Scientist: The target is a PIN domain-containing protein from the Methanomada group.

Target sequence: MQKHKSTDYNRNAICSIRILPDICVLISHNLSRLIKLGFIEGFEIVLPDFIEFTVDVLCDGRLKAGFYSEIAELKRLETKRKINILYCDYGKPLPINRRELIRMEDEFILEIAVATNSILLTSDKSLKEEAASVKQPVVYIPPRFQKNIKELAGELD

Starting binder: MSSFAGFIISIISAASSGGSSAAKFYIAGILYFMLEKLFDALQAKDKEKLKKIAKKAKKIADKLIKLYKKKKLSSKSLEEIYKEVEEEFKD

The predicted pose of the binder on its target:
Amino acid sequence: MQKHKSTDYNRNAICSIRILPDICVLISHNLSRLIKLGFIEGFEIVLPDFIEFTVDVLCDGRLKAGFYSEIAELKRLETKRKINILYCDYGKPLPINRRELIRMEDEFILEIAVATNSILLTSDKSLKEEAASVKQPVVYIPPRFQKNIKELAGELD
Amino acid sequence: MSSFAGFIISIISAASSGGSSAAKFYIAGILYFMLEKLFDALQAKDKEKLKKIAKKAKKIADKLIKLYKKKKLSSKSLEEIYKEVEEEFKD
Repeated sequence: MQKHKSTDYNRNAICSIRILPDICVLISHNLSRLIKLGFIEGFEIVLPDFIEFTVDVLCDGRLKAGFYSEIAELKRLETKRKINILYCDYGKPLPINRRELIRMEDEFILEIAVATNSILLTSDKSLKEEAASVKQPVVYIPPRFQKNIKELAGELD
Repeated sequence: MSSFAGFIISIISAASSGGSSAAKFYIAGILYFMLEKLFDALQAKDKEKLKKIAKKAKKIADKLIKLYKKKKLSSKSLEEIYKEVEEEFKD
């Protein structure tokens, strides 16, 4: 499992603008909905190679199902050439302990965002504020947008 | 102060720090502005405006990618994109 490597995340051949979604954005399906609305069509979606492990540790079965449904939808959108998916090899061991993983997750995501030169996409206000404090570009999806994005994506399909 | 004026001040502050991230801050702000307009149109249940915003968002995404690939993203080019969006949705 750890031997599966994505392509080199420093690859410049595509020259695309990169979005790094946090787990909350993926679980809510806000990323796929934004892509379908055209907001980030043609962009590259960066996913850390550890993202599934993190979800398996931190999320219950209902949230896990939401996450994996979103991954499947993103792969369909990639097949339709709406986006490109880039898996990023983090290259460092992760804590097994849930409490430590929760404490360190924001640091891991920010480190990946810097290394891949991505725009962070988050629904977590504290992560947005932390990104701003370290001058990491971030788009925040506040709670008032989450429900409306879901309805709008359904109407424009 | 309007949300968009606060957004512009925020971008200027971040861009003054320099570095390769400046264009990404402008892109993030344009995306947030378009999301805010999308939310307003949905709340008003204005289907025609929703379709216009979605169509414009796709055009903006295409333009941003084109400028990025040509290394022509700048505060000036991004400000021009913002003005285009602002004029289209000022009412």

The structures and binding effects here are all computed, and only experiments could confirm them.

What does Tyr32Trp/Lys58Gly, in the binder's second and third helices, do?

Colleague: It brings a large predicted loss. Tyr32 rested against target Phe145 and Lys58 formed a salt bridge with target Glu41, which glycine cannot do. The variant has no reliable placement, so its contacts are unknown.

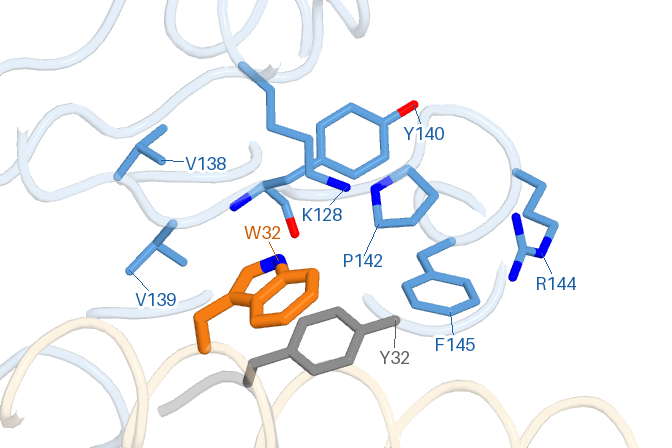
Tyr32Trp near target Tyr140 and Phe145, with the old side chain gray, the new one orange and target residues blue. Each close-up shows one of several predicted models, with close polar atoms joined by dashes; the discussion ignores those that don't recur across predictions.

Scientist: And Leu42Asn/Lys69Val, in the same helices?

Colleague: Again the predicted loss is large. Leu42 lay against target Asn148, while Lys69 only grazed target Ile14. Asparagine gives up nonpolar surface and favors helices less, but with no dependable binding position, the cause stays open.

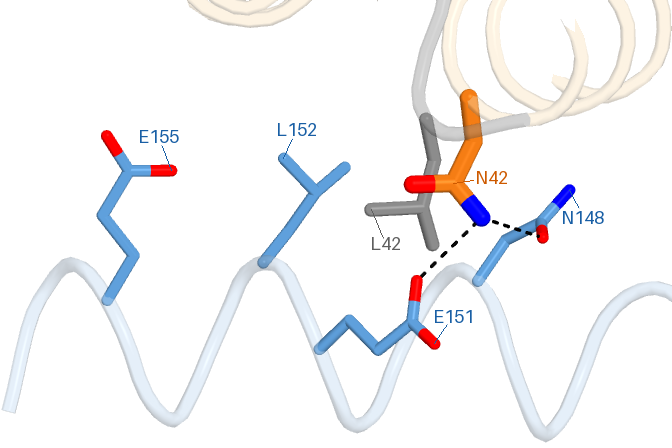
Leu42Asn beside target Asn148 and Leu152.

Scientist: How does Tyr32Met/Lys58Tyr/Tyr68His fare?

Colleague: The prediction is a loss, with an uncertain fit. Besides altering the partners of target Phe145 and Glu41, it replaces the third-helix ring that covered target Cys15, Ser16 and Ile17.

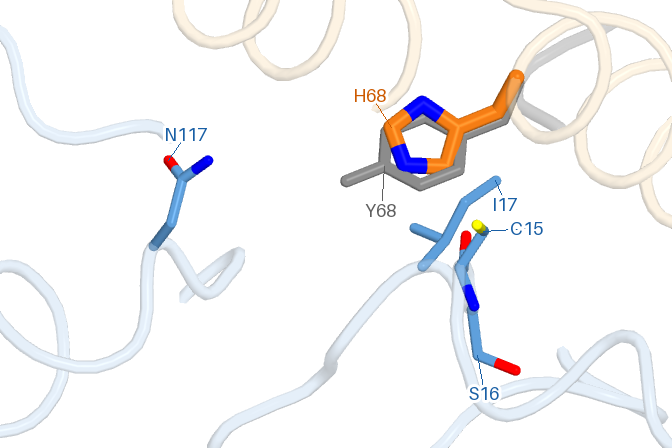
Tyr68His near target Cys15, Ser16 and Ile17.

Scientist: What about Lys47Met/Tyr68Arg, both in the third helix?

Colleague: That gives a large predicted loss and no trustworthy arrangement. Lys47 hardly reached target Glu155. Charged arginine may suit the surface around target Ile17 poorly, though it isn't tested alone.

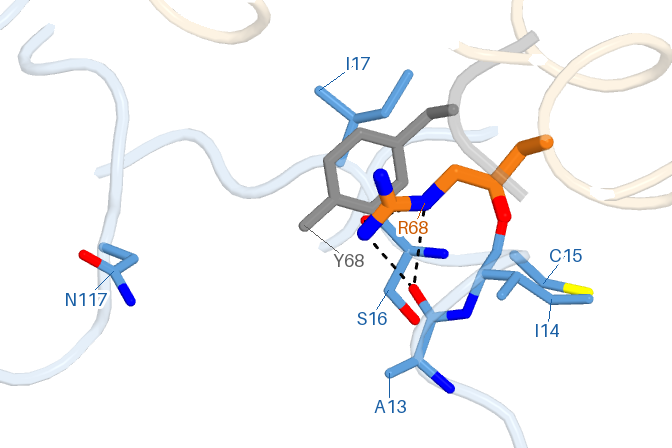
Tyr68Arg near target Ile14, Cys15, Ser16 and Ile17.

Scientist: And Leu50Phe/Ala57Tyr, along that helix?

Colleague: A loss is predicted. Phe50 newly reaches target Leu152, but Tyr57 loses alanine's contact with target Phe39, perhaps because the ring is too big. The binder shifts, giving up the Glu41 salt bridge and contacts with target Gly42 and Ser16.

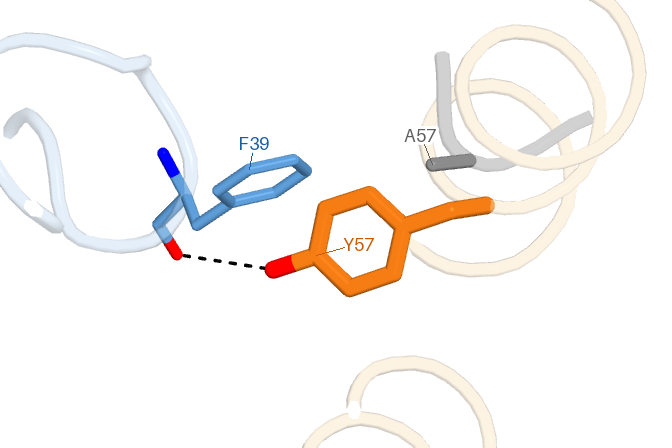
Ala57Tyr near target Phe39, with the old binder laid onto the new pose.

Scientist: What happens with Lys58Tyr/Ala61Asn, a helical turn apart?

Colleague: This also comes out as a predicted loss. Asn61 meets target Phe39, which alanine only brushed, and binder Tyr32 picks up target Tyr140. Tyr58 touches target Glu41 but cannot form a salt bridge, which may contribute.

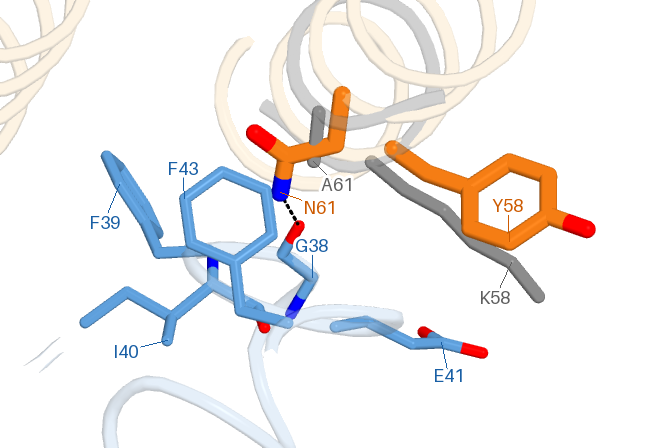
Lys58Tyr and Ala61Asn beside target Phe39 and Glu41.

Scientist: How about Phe25Trp/Leu35Tyr in the second helix, with Leu50Tyr?

Colleague: They yield a predicted loss, and the placement becomes unreliable. Phe25 lay along target Lys135, Gln136 and Pro137, Leu35 met target Leu34, Phe39 and Phe145, and Leu50 had no lasting partner. Larger rings might crowd the interface.

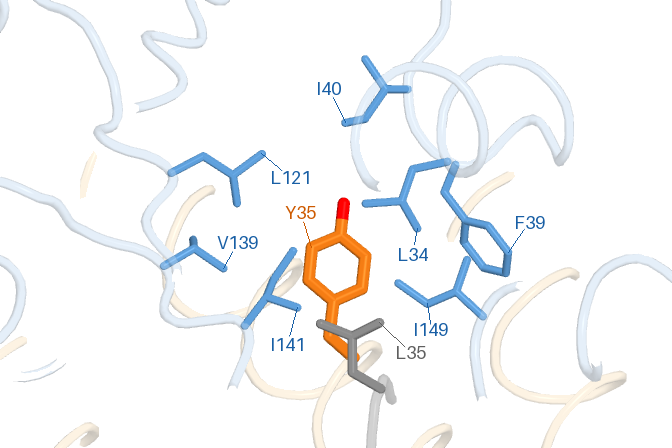
Leu35Tyr among target Leu34, Phe39, Val139 and Ile141.

Scientist: What of Tyr32Asn with the loop change Lys71Gly?

Colleague: The pair earns a predicted gain and becomes the running best. Asn32 gives up target Phe145, rests against target Val139 and hydrogen-bonds to the backbone of target Val138 and Tyr140. A short amide suits a strand's exposed backbone groups. Binder Phe39 also gains target Pro142, and binder Gln43 takes up Phe145. Position 71 has no steady contact either way, so Asn32 is the likelier cause, though it isn't isolated.

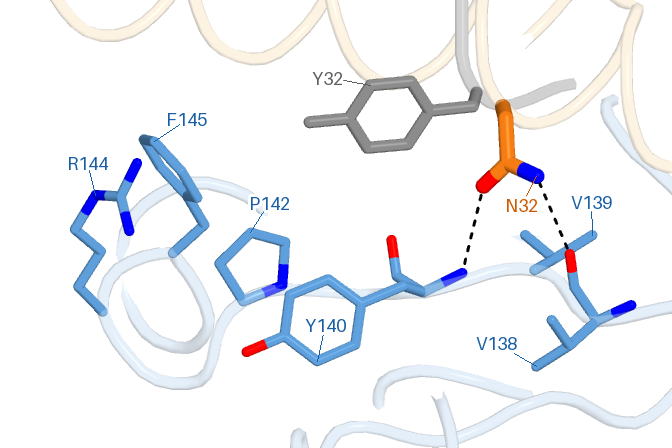
Tyr32Asn beside target Val138, Val139 and Tyr140.

Scientist: Building on that, what does Ser20Pro/Phe25Ile/Lys63Glu do?

Colleague: Predicted binding is essentially unchanged, so it isn't kept. Neither loop residue Pro20 nor third-helix Glu63 holds the target. Ile25 retains only Pro137 of the ring's target partners, and binder Ala28 joins it there. Binder Phe39 and Gln43 lose contacts without evident cost.

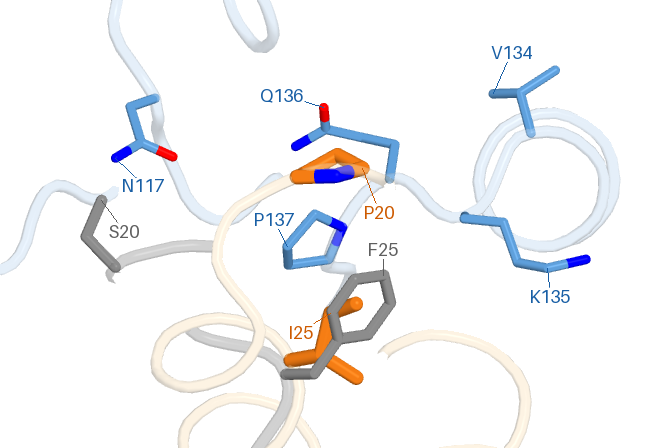
Ser20Pro and Phe25Ile near target Asn117, Lys135 and Pro137.

Scientist: And Ser20Asn with Leu38Ala, in the second helix?

Colleague: Here a loss is predicted. Asn20 drops serine's faint contact with target Asn117. Leu38 sat against target Phe39 and Leu152, which alanine scarcely reaches, so a hydrophobic gap is a plausible cause.

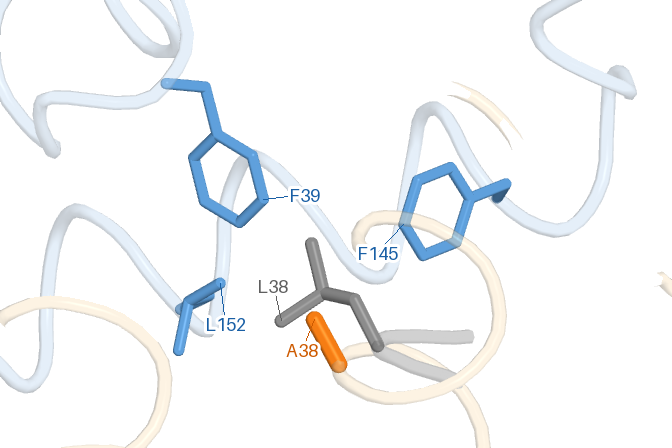
Leu38Ala near target Phe39, Phe145 and Leu152.

Scientist: Where does Phe25Leu/Leu35Phe land?

Colleague: At a large predicted loss. Leu25 keeps only target Pro137, and Phe35 trades target Leu34 for Val139. The binder moves, pulling its Leu31 off target Ile40 and its Met34 off target Phe39. Isoleucine at 25 shed the same contacts in a neutral variant, so the ring at 35 is more suspect.

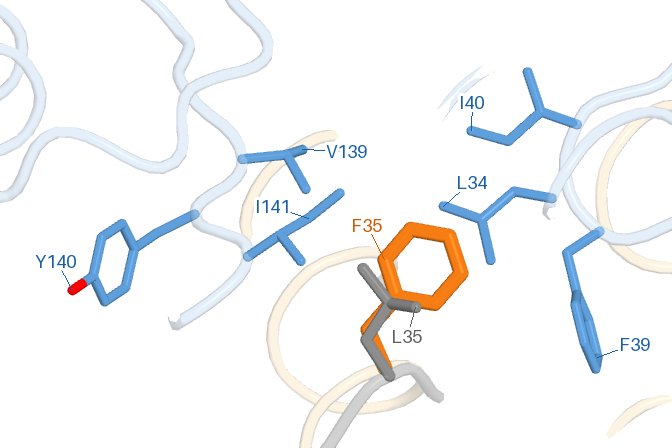
Leu35Phe among target Leu34, Phe39 and Val139.

Scientist: What about the binder changes Phe39Leu/Tyr68Leu?

Colleague: The result is a predicted loss. In the second helix, Leu39 keeps target Phe145 and Ile149 but misses Ile141 and Pro142, which the broader ring reached. Leu68 leaves target Ser16 and Ile17. The binder repositions, bringing its Ile8 and Ile12 onto target Phe43 while Lys24 and Ile27 leave target Ile119.

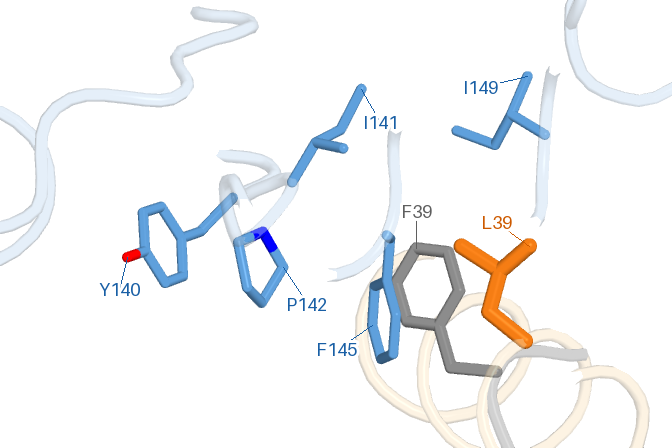
Phe39Leu near target Ile141, Pro142, Phe145 and Ile149.

Scientist: And Leu35Trp/Ala57Ser?

Colleague: They produce a large predicted loss. Trp35 leaves target Leu34 and reaches target Ile40, Leu121, Val139 and Ile141, while Ser57 loses target Phe39. The binder shifts, and its Leu31, Met34 and Phe39 shed contacts. Every variant with a ring at 35 has lost ground, suggesting that bulk there displaces the helix.

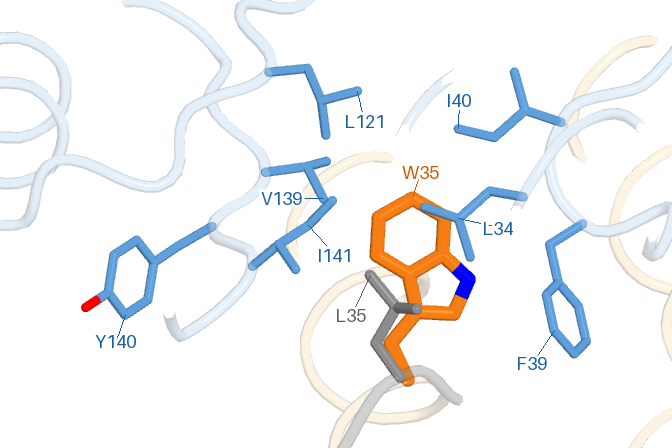
Leu35Trp among target Phe39, Leu121, Val139 and Ile141.

Scientist: How does Ser20Val/Lys24Leu do, where the loop meets the second helix?

Colleague: It gives a predicted gain and is the new running best. Serine only skimmed target Asn117, whereas Val20 settles against target Pro137. Leu24 keeps lysine's contacts with target Ile119 and Pro137 and adds Asn117. Nonpolar side chains probably cover this largely hydrophobic patch better.

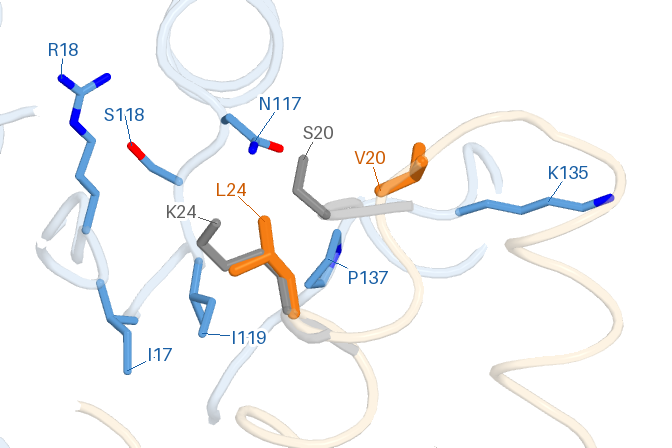
Ser20Val and Lys24Leu beside target Asn117, Ile119 and Pro137.

Scientist: From there, what does Phe25Met/Ala54Tyr/Ala57Val do?

Colleague: There is no clear predicted difference, and the running best stays. Met25 holds only target Pro137, and Val57 keeps target Phe39. In the third helix, Tyr54 hydrogen-bonds to the backbone of target Leu37 and meets target Phe39 and Leu156. A shift costs the Glu41 salt bridge and other contacts, perhaps cancelling those additions.

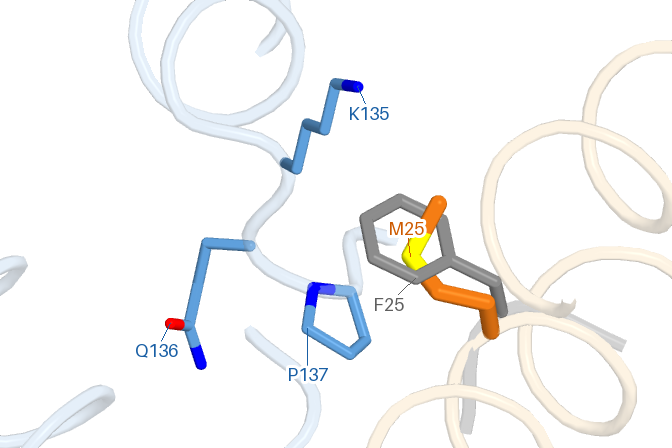
Phe25Met beside target Lys135, Gln136 and Pro137.

Scientist: And Val20Tyr with Ile27Tyr, in the second helix?

Colleague: A large loss is predicted. Tyr20 swaps target Pro137 for Ile14 and Asn117, while Tyr27 adds target Phe43 to Ile17 and Ile119. The rings may be too bulky, since the binder moves and loses contacts with target Ile40, Glu41 and Gly42.

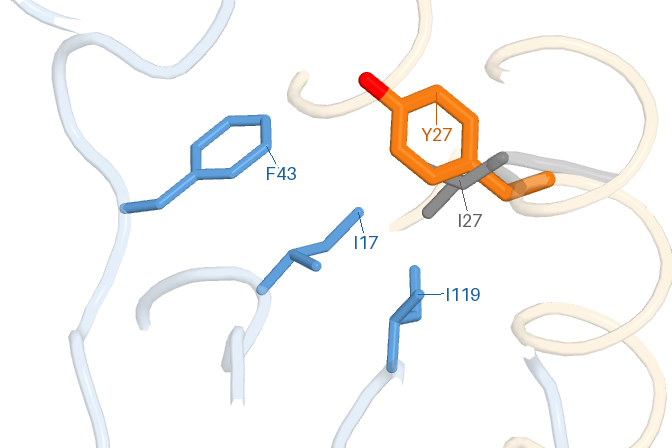
Ile27Tyr among target Ile17, Phe43 and Ile119.

Scientist: What about Leu31Ile/Ala54Leu/Tyr68Leu, across the second and third helices?

Colleague: Together they make a predicted gain and become the running best. Ile31 keeps target Val139 and exchanges Ile40 for Phe43. Leu54 fits against target Leu37 and Leu152, plausibly filling space that alanine left, although binder Leu50 loses Leu152. Leu68 now lies along target Ile14, Cys15 and Ser16, giving up Ile17. Tyr68Leu also appeared in a losing variant, so its value may depend on context.

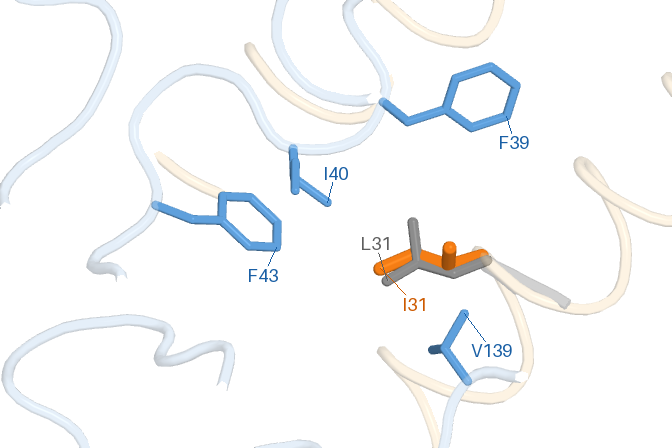
Leu31Ile among target Ile40, Phe43 and Val139.

Scientist: And Leu24Trp/Ile27Val/Lys58Arg?

Colleague: Predicted binding stays about level, so they aren't adopted. Trp24 hydrogen-bonds to target Asn117, but the smaller Val27 loses target Ile17 and Phe43. Lys58 by now touches only target Gly38. Arg58 restores the Glu41 salt bridge and bonds to the backbone of target Lys36, yet approaches the like-charged target Lys82. These effects may offset each other.

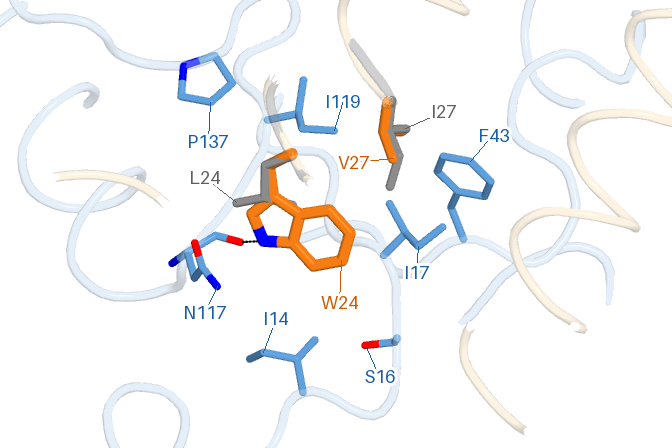
Leu24Trp and Ile27Val near target Ile17, Phe43, Asn117 and Ile119.

Scientist: Which design is best overall?

Colleague: The one carrying Ser20Val/Lys24Leu/Leu31Ile/Tyr32Asn/Ala54Leu/Tyr68Leu/Lys71Gly. It shows a large predicted gain over the start, with a confidently modelled interface.

Its sequence is: MSSFAGFIISIISAASSGGVSAALFYIAGIINFMLEKLFDALQAKDKEKLKKILKKAKKIADKLIKLLKKGKLSSKSLEEIYKEVEEEFKD

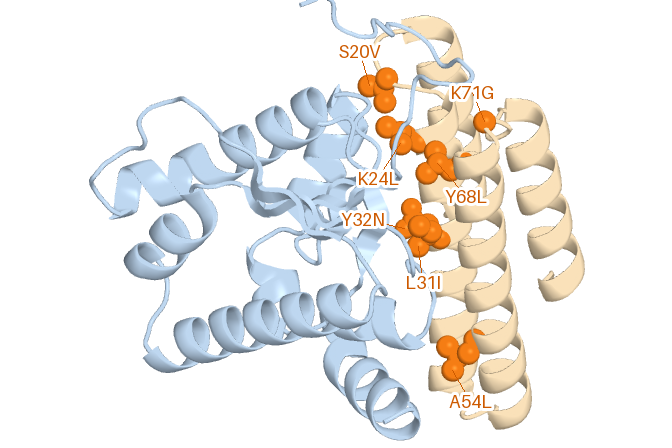
The whole final complex, with the target pale blue, the binder pale orange and side chains that differ from the start as orange spheres.

Scientist: So what does this target want from a binder?

Colleague: The predictions favor moderately sized nonpolar side chains, mostly along the second helix. Binder Val20, Leu24, Ile27 and Ile31 cover the patch formed by target Phe43, Ile119, Pro137 and Val139. Met34, Leu35, Leu38 and a small residue at 57 surround target Phe39, and Leu54 meets target Leu37 and Leu152. The binder's own Phe39 supplies a ring against target Pro142, Phe145 and Ile149. The key polar position appears to be 32, where asparagine bonds to the target's strand backbone. Position 25 seems more tolerant, and the best design does without the Glu41 salt bridge.

The predictions disfavor rings at 35, tyrosines at 20 and 27 together, and smaller residues at 38 or 39, though all these changes came with others. Extra contacts from a bulky side chain tend not to help when the rest of the binder is displaced.